# Fitting a nanobody to the loops of a bacterial cupin

The site on this target, a bacterial cupin type-2 domain-containing protein, poses an awkward chemical problem. It is mostly loops, with acidic and basic side chains scattered among a few nonpolar ones. A binder has to cover that surface while compensating any polar group it takes away from water.

The target sequence is: MEIKVKNLQTALSAIDAYWSPAILASLNGQDVRIAKLKGEFPWHQHDNEDELFFVIKGHLFIDLEAETLDLKEGELVVIPRGTQHRPRSLEEVHILLFEPSGTLNTGNTTNEFTKKELKDLR

The starting binder, a 118-residue nanobody, is: EVQLVESGGGVVQPGGSLRLSCAASGFTFSSAFMAWYRQAAGIERELIASIYPSGTTYYVDSVKGRFTISRDNSENTMYLQMNSLRAEDTGLYYCARLGTVGTLKDYWGQGTLVTVSS

The two are predicted to dock like this:
Amino acid sequence: MEIKVKNLQTALSAIDAYWSPAILASLNGQDVRIAKLKGEFPWHQHDNEDELFFVIKGHLFIDLEAETLDLKEGELVVIPRGTQHRPRSLEEVHILLFEPSGTLNTGNTTNEFTKKELKDLR
Amino acid sequence: EVQLVESGGGVVQPGGSLRLSCAASGFTFSSAFMAWYRQAAGIERELIASIYPSGTTYYVDSVKGRFTISRDNSENTMYLQMNSLRAEDTGLYYCARLGTVGTLKDYWGQGTLVTVSS
Repeated sequence: MEIKVKNLQTALSAIDAYWSPAILASLNGQDVRIAKLKGEFPWHQHDNEDELFFVIKGHLFIDLEAETLDLKEGELVVIPRGTQHRPRSLEEVHILLFEPSGTLNTGNTTNEFTKKELKDLR
Repeated sequence: EVQLVESGGGVVQPGGSLRLSCAASGFTFSSAFMAWYRQAAGIERELIASIYPSGTTYYVDSVKGRFTISRDNSENTMYLQMNSLRAEDTGLYYCARLGTVGTLKDYWGQGTLVTVSS
């Protein structure tokens, strides 16, 4: 297996839809995923997966039941399993996700945002 | 066949009020991420206010407390209530359907002119 250097900007240029994560790399049973976001994602939670959000560029809000997290470029947060959350942005934001392989983007729900198959940029 | 038609612009004195409307068609309005933008002469189009499908709103600081964005999903119409208008509010006001799930593309109306002068 060839060791490949990944460039975030190049990988993001291959993203052609908002809220549609692509797999950039996999390690230890987990994925590094990238996505472009704009607008509002549905409330959801992951029963069995913690999820890291890292802002590559832009400004991300993550609504929690009791507060709203405000993430700027270069900031990250881990949303623990069982935590209801709603990501949203005013303008296009670029993020990196780190979470177990097979994690469904809408968690314990299915709706128009659900992506069962992800673009593979590995 | 996304169509956005703004109306309600006009000439008003400083301190006055106007209500803009954006009639929308060609998409599911209730799930749309909508916004108002403003373009003054010689300046790039700027965001004024946004409204998410959930009804959550955002305003730029310069209009906070003076402008109110709202939507009526039963009439496929977005509104901008503009109060306490100032000369710097003069410009062409655009309705926008912002890209979100399903598309990266933004869609724009043709704009309605607001002139604030004494």

All structures and binding effects here are computed rather than measured, and could be mistaken. Each variant is built on the best design so far, which I call the template. Numbering runs sequentially along each chain, not by an antibody scheme, and residues belong to the binder unless I assign them to the target.

## 1. Thr56Glu and Val101Phe

Thr56 in CDR2 grazes target Glu40, Arg86 and Arg88, while Val101 in CDR3 rests against target Phe113. The predicted consequence of editing both is a loss in binding. No reliable pose emerges, so contacts cannot explain it, and the start remains the template.

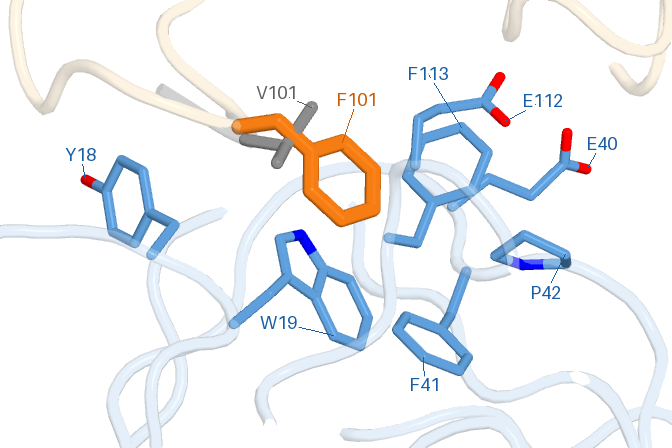
Val101Phe near target Trp19, Glu112 and Phe113, with the old side chain gray, the new one orange and target residues blue. Only one of the repeated predictions is pictured each time, with dashes for its possible hydrogen bonds; the description keeps to bonds found in a majority of the models.

## 2. Gly99Ile and Leu104Arg

In CDR3, Gly99 brushes target Tyr18 and Lys38, and Leu104 lies against target Asp16, Ala17 and Tyr18. In the model, this pair seems strongly unfavorable to binding. The binder's placement is uncertain; bulk at 99 or charge at 104 could be responsible.

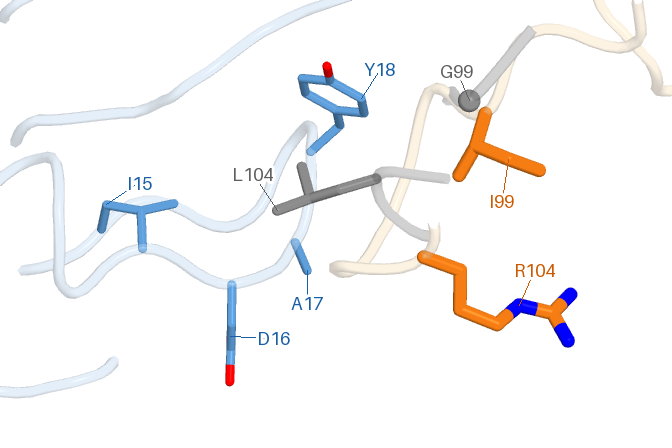
Leu104Arg and Gly99Ile, laid onto the template's pose, beside target Ile15 through Tyr18.

## 3. Tyr52Phe and Val101Ser

Tyr52 in CDR2 covers target Gly39, Glu40, Arg88 and Ser89, hydrogen bonding to that serine's backbone. Val101 touches target Phe113. Applied to this binder, the edits are predicted to be beneficial, and both enter the template.

Phe52 gives up the hydrogen bond but adds target Leu90, and Ser101 still meets target Phe113. Elsewhere, Ser31 bonds to target Glu112, Pro53 meets target Glu40 and the Gly99 backbone bonds to target Trp19, while Thr100 loses its bonds to target Trp19 and Lys38. The loops apparently resettle, though neither edit alone can take the credit.

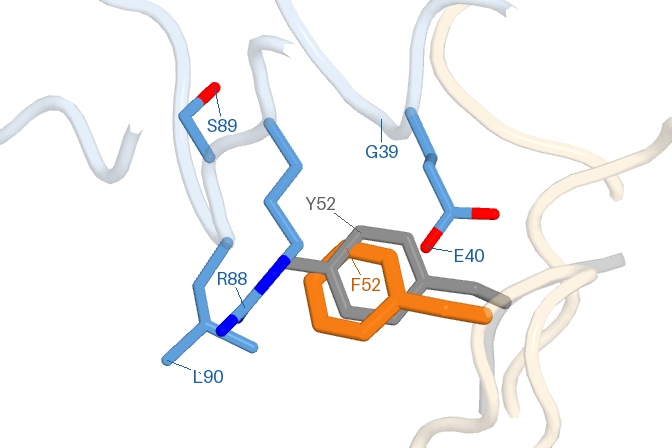
Tyr52Phe among target Gly39, Glu40, Arg88, Ser89 and Leu90.

## 4. Phe33Leu and Thr103Asp

Phe33 in CDR1 sits on target Gly39 and Leu90, and Thr103 in CDR3 pairs backbone to backbone with target Tyr18. Checked in silico, this looks like a major downgrade, with no dependable pose. Leucine may cover less than the flat ring, or aspartate may disturb the pairing.

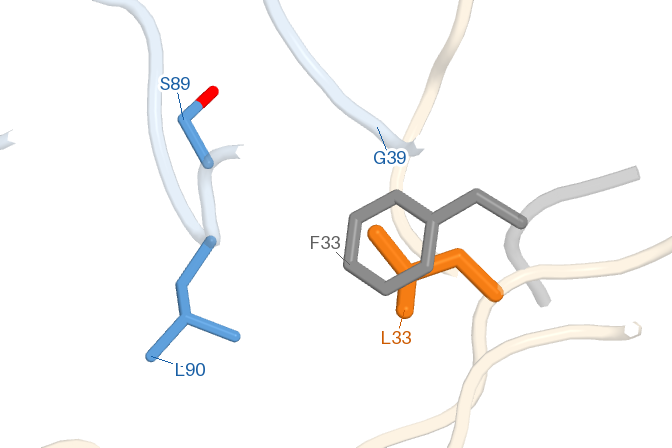
Phe33Leu beside target Gly39, Ser89 and Leu90.

## 5. Phe52Leu

Phe52 spans target Gly39, Glu40 and Arg88 through Leu90. The computed call for leucine here is that binding is sharply down. The new contacts are unresolved, but this lone edit suggests that being nonpolar is not enough, and that the ring's breadth matters.

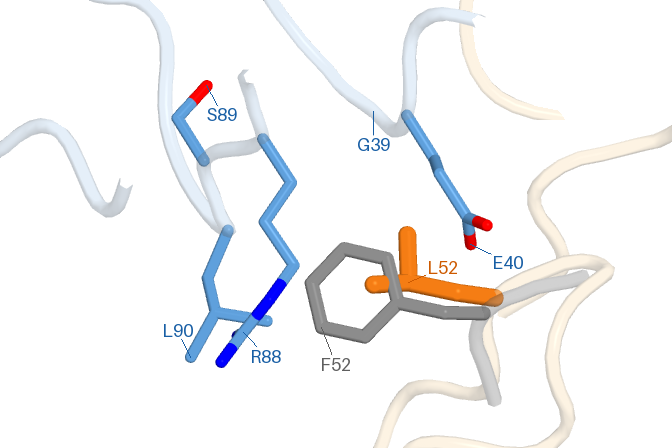
Phe52Leu with target Gly39, Glu40 and Arg88 through Leu90.

## 6. Gly102Gln

Gly102 in CDR3 only skims target Ala17, Tyr18 and Lys115. If I had to sum up the prediction for glutamine, it would be much worse. No convincing complex forms in the model. Perhaps there is no room for a side chain, or the loop needs backbone angles that glycine adopts most easily.

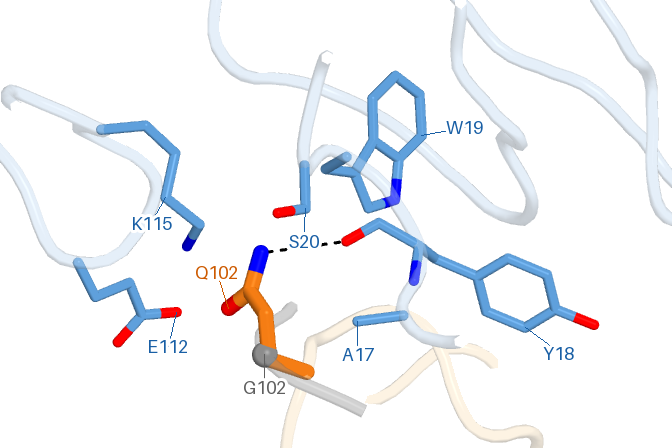
Gly102Gln near target Ala17, Tyr18, Trp19 and Lys115.

## 7. Gly99Ala and Leu104Asp

The Gly99 backbone bonds to target Trp19. Leu104 pairs its backbone with target Asp16 and lies against target Asp16, Ala17, Tyr18 and Lys36. The modelled consequence for complex formation is a large loss.

Ala99 loses the hydrogen bond, and Asp104 has no lasting contact. Ser54 and Thr56 pick up target Arg86 as Ser31, Pro53 and Ser101 let go of their partners, which suggests that the whole binder shifts.

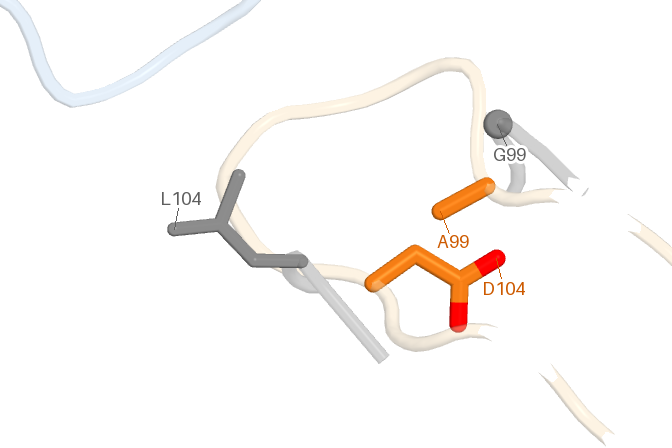
Leu104Asp and Gly99Ala, with the old binder laid onto the new pose and no target residue close enough to draw.

## 8. Ser54Lys and Thr100Val

Ser54 in CDR2 hydrogen bonds to target Glu40 through both backbone and side chain, while Thr100 in CDR3 grazes target Tyr18. Placed in the template, these edits seem very unfavorable to predicted binding. With no trustworthy pose, I can only suspect that lysine, despite its complementary charge, is too long to replace serine's close grip.

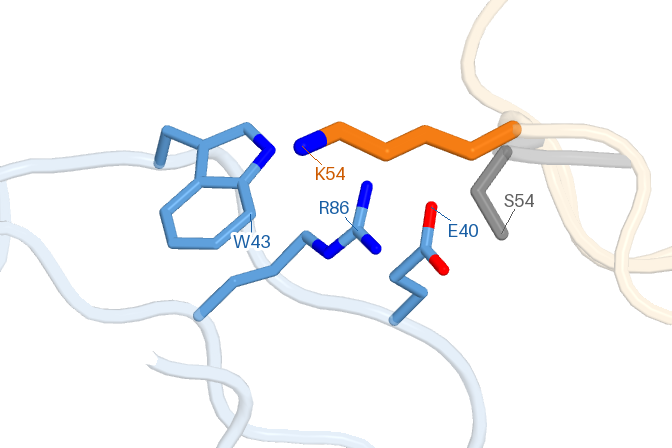
Ser54Lys, laid onto the template's pose, near target Glu40, Trp43 and Arg86.

## 9. Ser101Val and Leu104Tyr

Ser101 touches target Phe113, and Leu104 lies along target Asp16 through Tyr18. Applied together, the edits are predicted to be highly detrimental, leaving the pose undetermined. Valine already fits at 101 in the starting design, so the bulky tyrosine is the likelier cause.

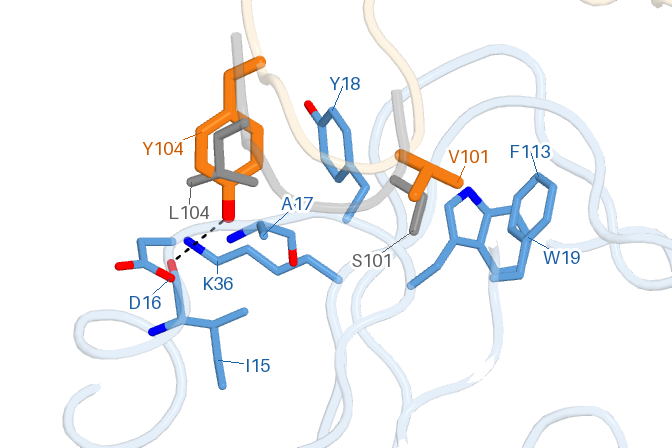
Leu104Tyr and Ser101Val with target Asp16, Tyr18, Lys36 and Phe113.

## 10. Phe52Tyr and Pro53Arg

Phe52 covers the patch around target Gly39 and Ser89, and its neighbor Pro53 leans on target Glu40. Checked computationally, the pair looks like a downgrade.

Tyr52 regains its bond to target Ser89 but leaves target Leu90, which framework Leu47 now touches. Arg53 reaches target Glu40 and Phe113. However, Gly99 and Thr103 lose their backbone bonds to the target, a cost that may outweigh the additions.

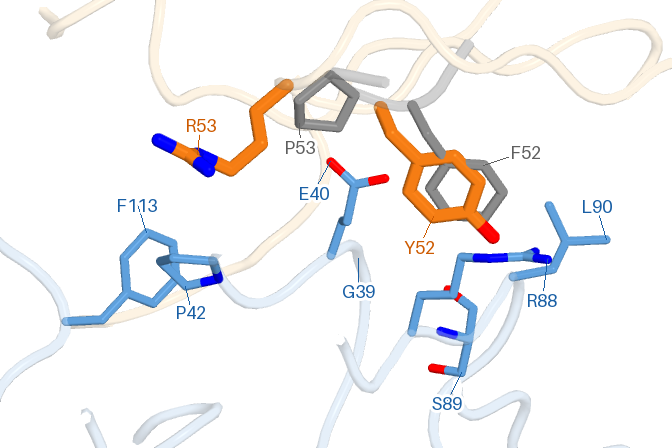
Phe52Tyr and Pro53Arg with target Glu40, Ser89, Leu90 and Phe113.

## 11. Phe52Tyr and Tyr58Glu

Phe52 and Tyr58, both in CDR2, share contact with target Leu90. The call from the model is that binding is far down, with no settled pose. Tyrosine at 52 permits docking in other designs, so I suspect the charge placed beside the target's leucine.

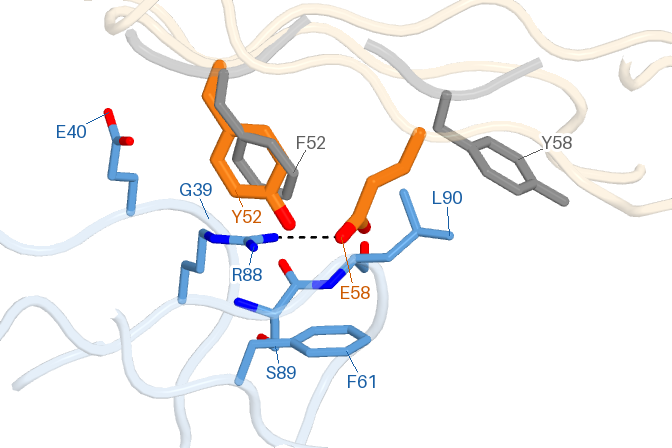
Phe52Tyr and Tyr58Glu near target Phe61, Arg88, Ser89 and Leu90.

## 12. Phe52Leu and Thr100Ser

Phe52 bridges the target's Gly39 and Ser89 segments, whereas Thr100 hardly reaches target Tyr18. In short, the prediction is much worse. There is no firm pose to inspect, but Phe52Leu alone does similar damage in variant 5, and serine evidently offers no rescue.

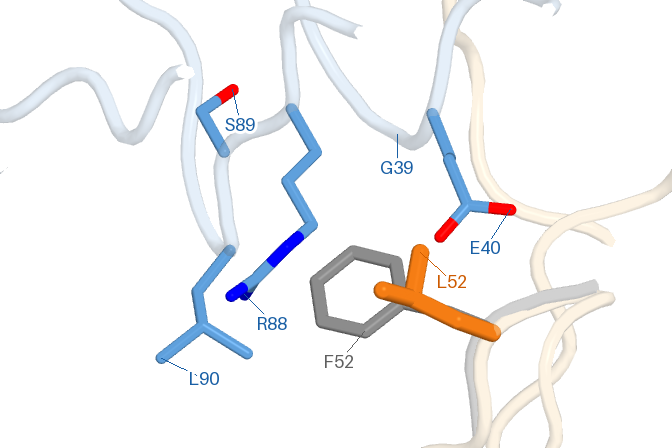
Phe52Leu, laid onto the template's pose, against target Gly39, Glu40 and Arg88 through Leu90.

## 13. Phe33Lys and Tyr58Asp

Phe33 and Tyr58 both press on target Leu90, and Phe33 also covers target Gly39. The expected consequence of these edits is a large loss of binding. The model cannot place the binder reliably, plausibly because two rings around a nonpolar side chain become charges that prefer water.

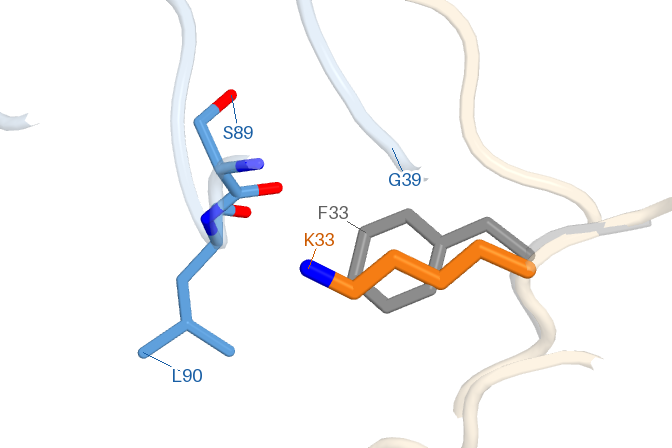
Phe33Lys, laid onto the template's pose, by target Gly39, Ser89 and Leu90.

## 14. Ser31Ala and Pro53Ser

Ser31 in CDR1 hydrogen bonds to target Glu112, and Pro53 rests on target Glu40. It seems from the prediction that this pair is unfavorable to binding. Ala31 makes no stable contact, while Ser53 bonds to target Glu40 through backbone and side chain. That gain may not repay the lost hydroxyl at 31 or proline's rigidity.

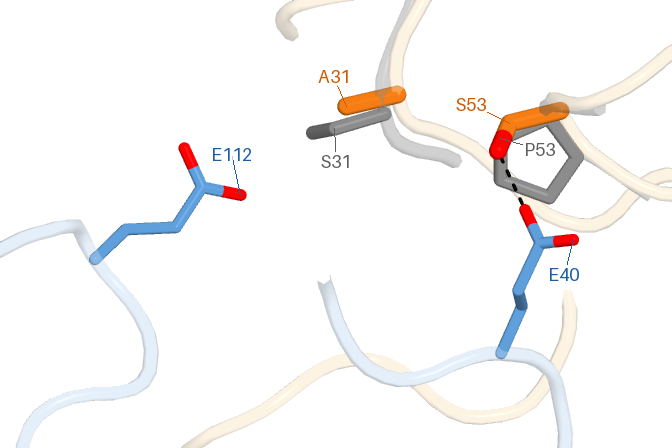
Pro53Ser and Ser31Ala with target Glu40 and Glu112.

## 15. Leu104Glu

Leu104 holds the target's Asp16 through Tyr18 stretch with backbone and side chain, and also touches target Lys36. Applied alone, this edit is predicted to be severely detrimental.

Glu104 disengages, Ser31, Gly99 and Ser101 lose their contacts, and Ser54 and Thr56 bond to target Arg86, much as in variant 7. Lost nonpolar packing is the likely cause, perhaps worsened by repulsion from target Asp16.

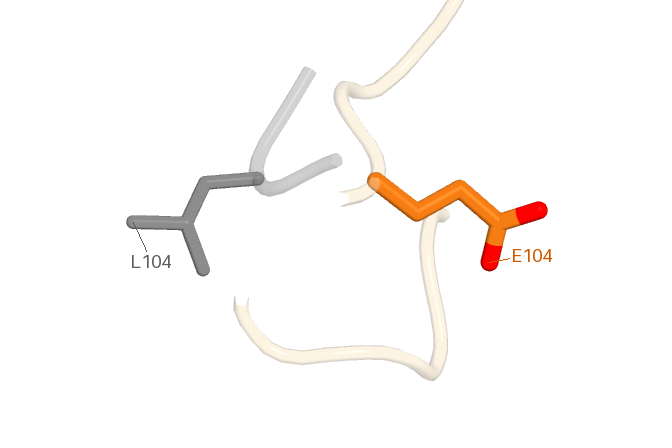
Leu104Glu, with the old binder laid onto the new pose and no target residue within drawing range.

## 16. Thr56Tyr and Asp106Glu

Thr56 just brushes target Arg88, and Asp106 in CDR3 forms a salt bridge with target Lys38. Checked in silico, this looks like an upgrade, and both edits join the template.

Tyr56 now lies against target Arg88 and Glu106 keeps the bridge, although Phe52 loses target Leu90 and Leu104 loses target Lys36. Aromatic rings pack well against arginine, which could explain the gain, but the longer acid may also contribute.

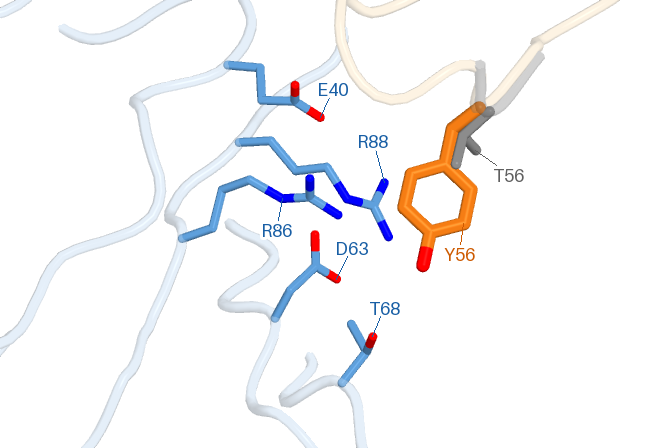
Thr56Tyr near target Asp63, Arg86 and Arg88.

## 17. Tyr58Glu and Glu106Asp

Tyr58 sits against target Leu90, and Glu106 pairs with target Lys38. Here the computed call is that binding is steeply down. Asp106 preserves the salt bridge, whereas Glu58 finds no steady partner. The missing ring is the likelier cause, consistent with variants 11 and 13, though none isolates it.

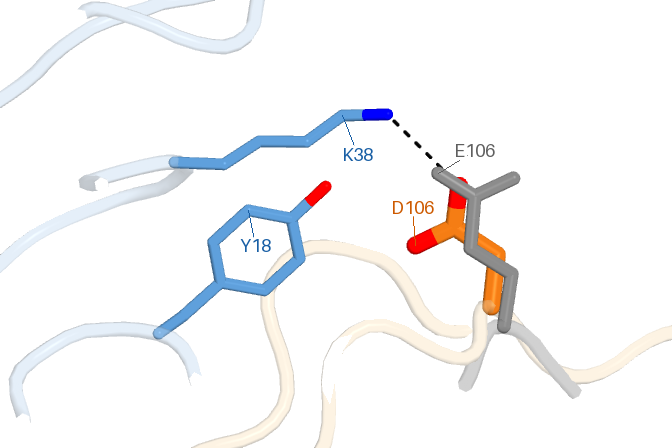
Glu106Asp beside target Tyr18 and Lys38.

## 18. Ser54Gln and Thr103Phe

Ser54 grips target Glu40, and Thr103 shares a backbone hydrogen bond with target Tyr18. Summed up briefly, predicted binding is far worse. No clear pose results, but either larger side chain could crowd a spot where hydrogen bonding needs a close approach.

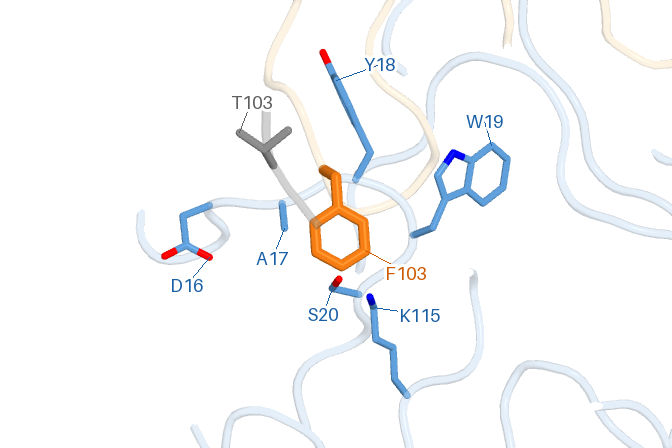
Thr103Phe, laid onto the template's pose, near target Asp16 through Ser20 and Lys115.

## 19. Ser101Val

In the current template, Ser101 touches target Phe113 and hydrogen bonds to target Lys115. The predicted consequence of valine is a gain in binding, and the edit is kept.

Val101 gives up the hydrogen bond and nestles against both target Trp19 and Phe113. A small branched hydrocarbon probably suits those rings better than a hydroxyl does. This also strengthens the case against Leu104Tyr in variant 9.

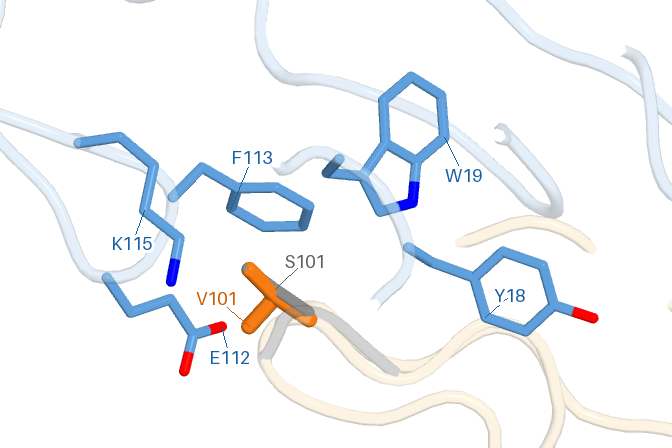
Ser101Val among target Trp19, Phe113 and Lys115.

## What this target wants from a binder

The best design is variant 19, predicted to bind far better than the start. It carries Tyr52Phe, Thr56Tyr and Asp106Glu, with position 101 back at its original valine.

Its sequence is: EVQLVESGGGVVQPGGSLRLSCAASGFTFSSAFMAWYRQAAGIERELIASIFPSGYTYYVDSVKGRFTISRDNSENTMYLQMNSLRAEDTGLYYCARLGTVGTLKEYWGQGTLVTVSS

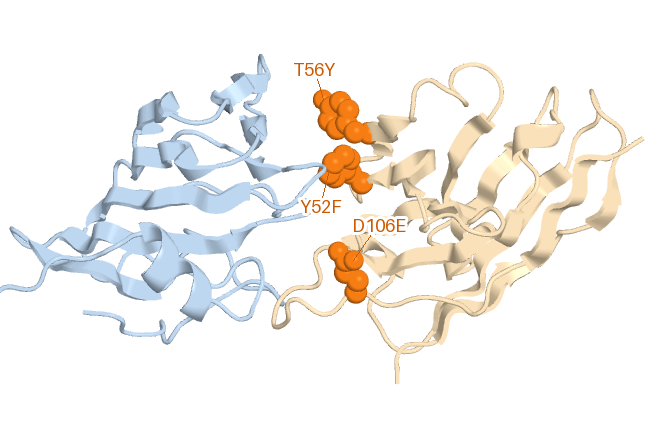
The final complex, with the target pale blue, the binder pale orange and side chains that differ from the start as orange spheres.

The predictions favor an aromatic face across CDR1 and CDR2. Phe33 and Tyr58 meet target Leu90, Phe52 covers the patch around target Gly39 and Ser89, and Tyr56 lies on target Arg88. Small residues handle the nearby acids, with Ser31 at target Glu112 and Pro53 and Ser54 at target Glu40.

In CDR3, they favor backbone hydrogen bonds from Gly99, Thr103 and Leu104 to target Trp19, Tyr18 and Asp16, respectively, with glycine kept at 102. Positions 101 and 104 do best with the moderate aliphatic side chains of valine and leucine, and an acid at 106 pairs with target Lys38.

The predictions argue against leucine at 52, charges at 33, 58 or 104, and added bulk at 54, 99 or 102 through 104. Of these warnings, only Phe52Leu, Gly102Gln and Leu104Glu rest on single edits; the rest are inferred from pairs. Although this site is rich in charges, the modelled interface prefers close packing and intact backbone bonds to extra charged side chains.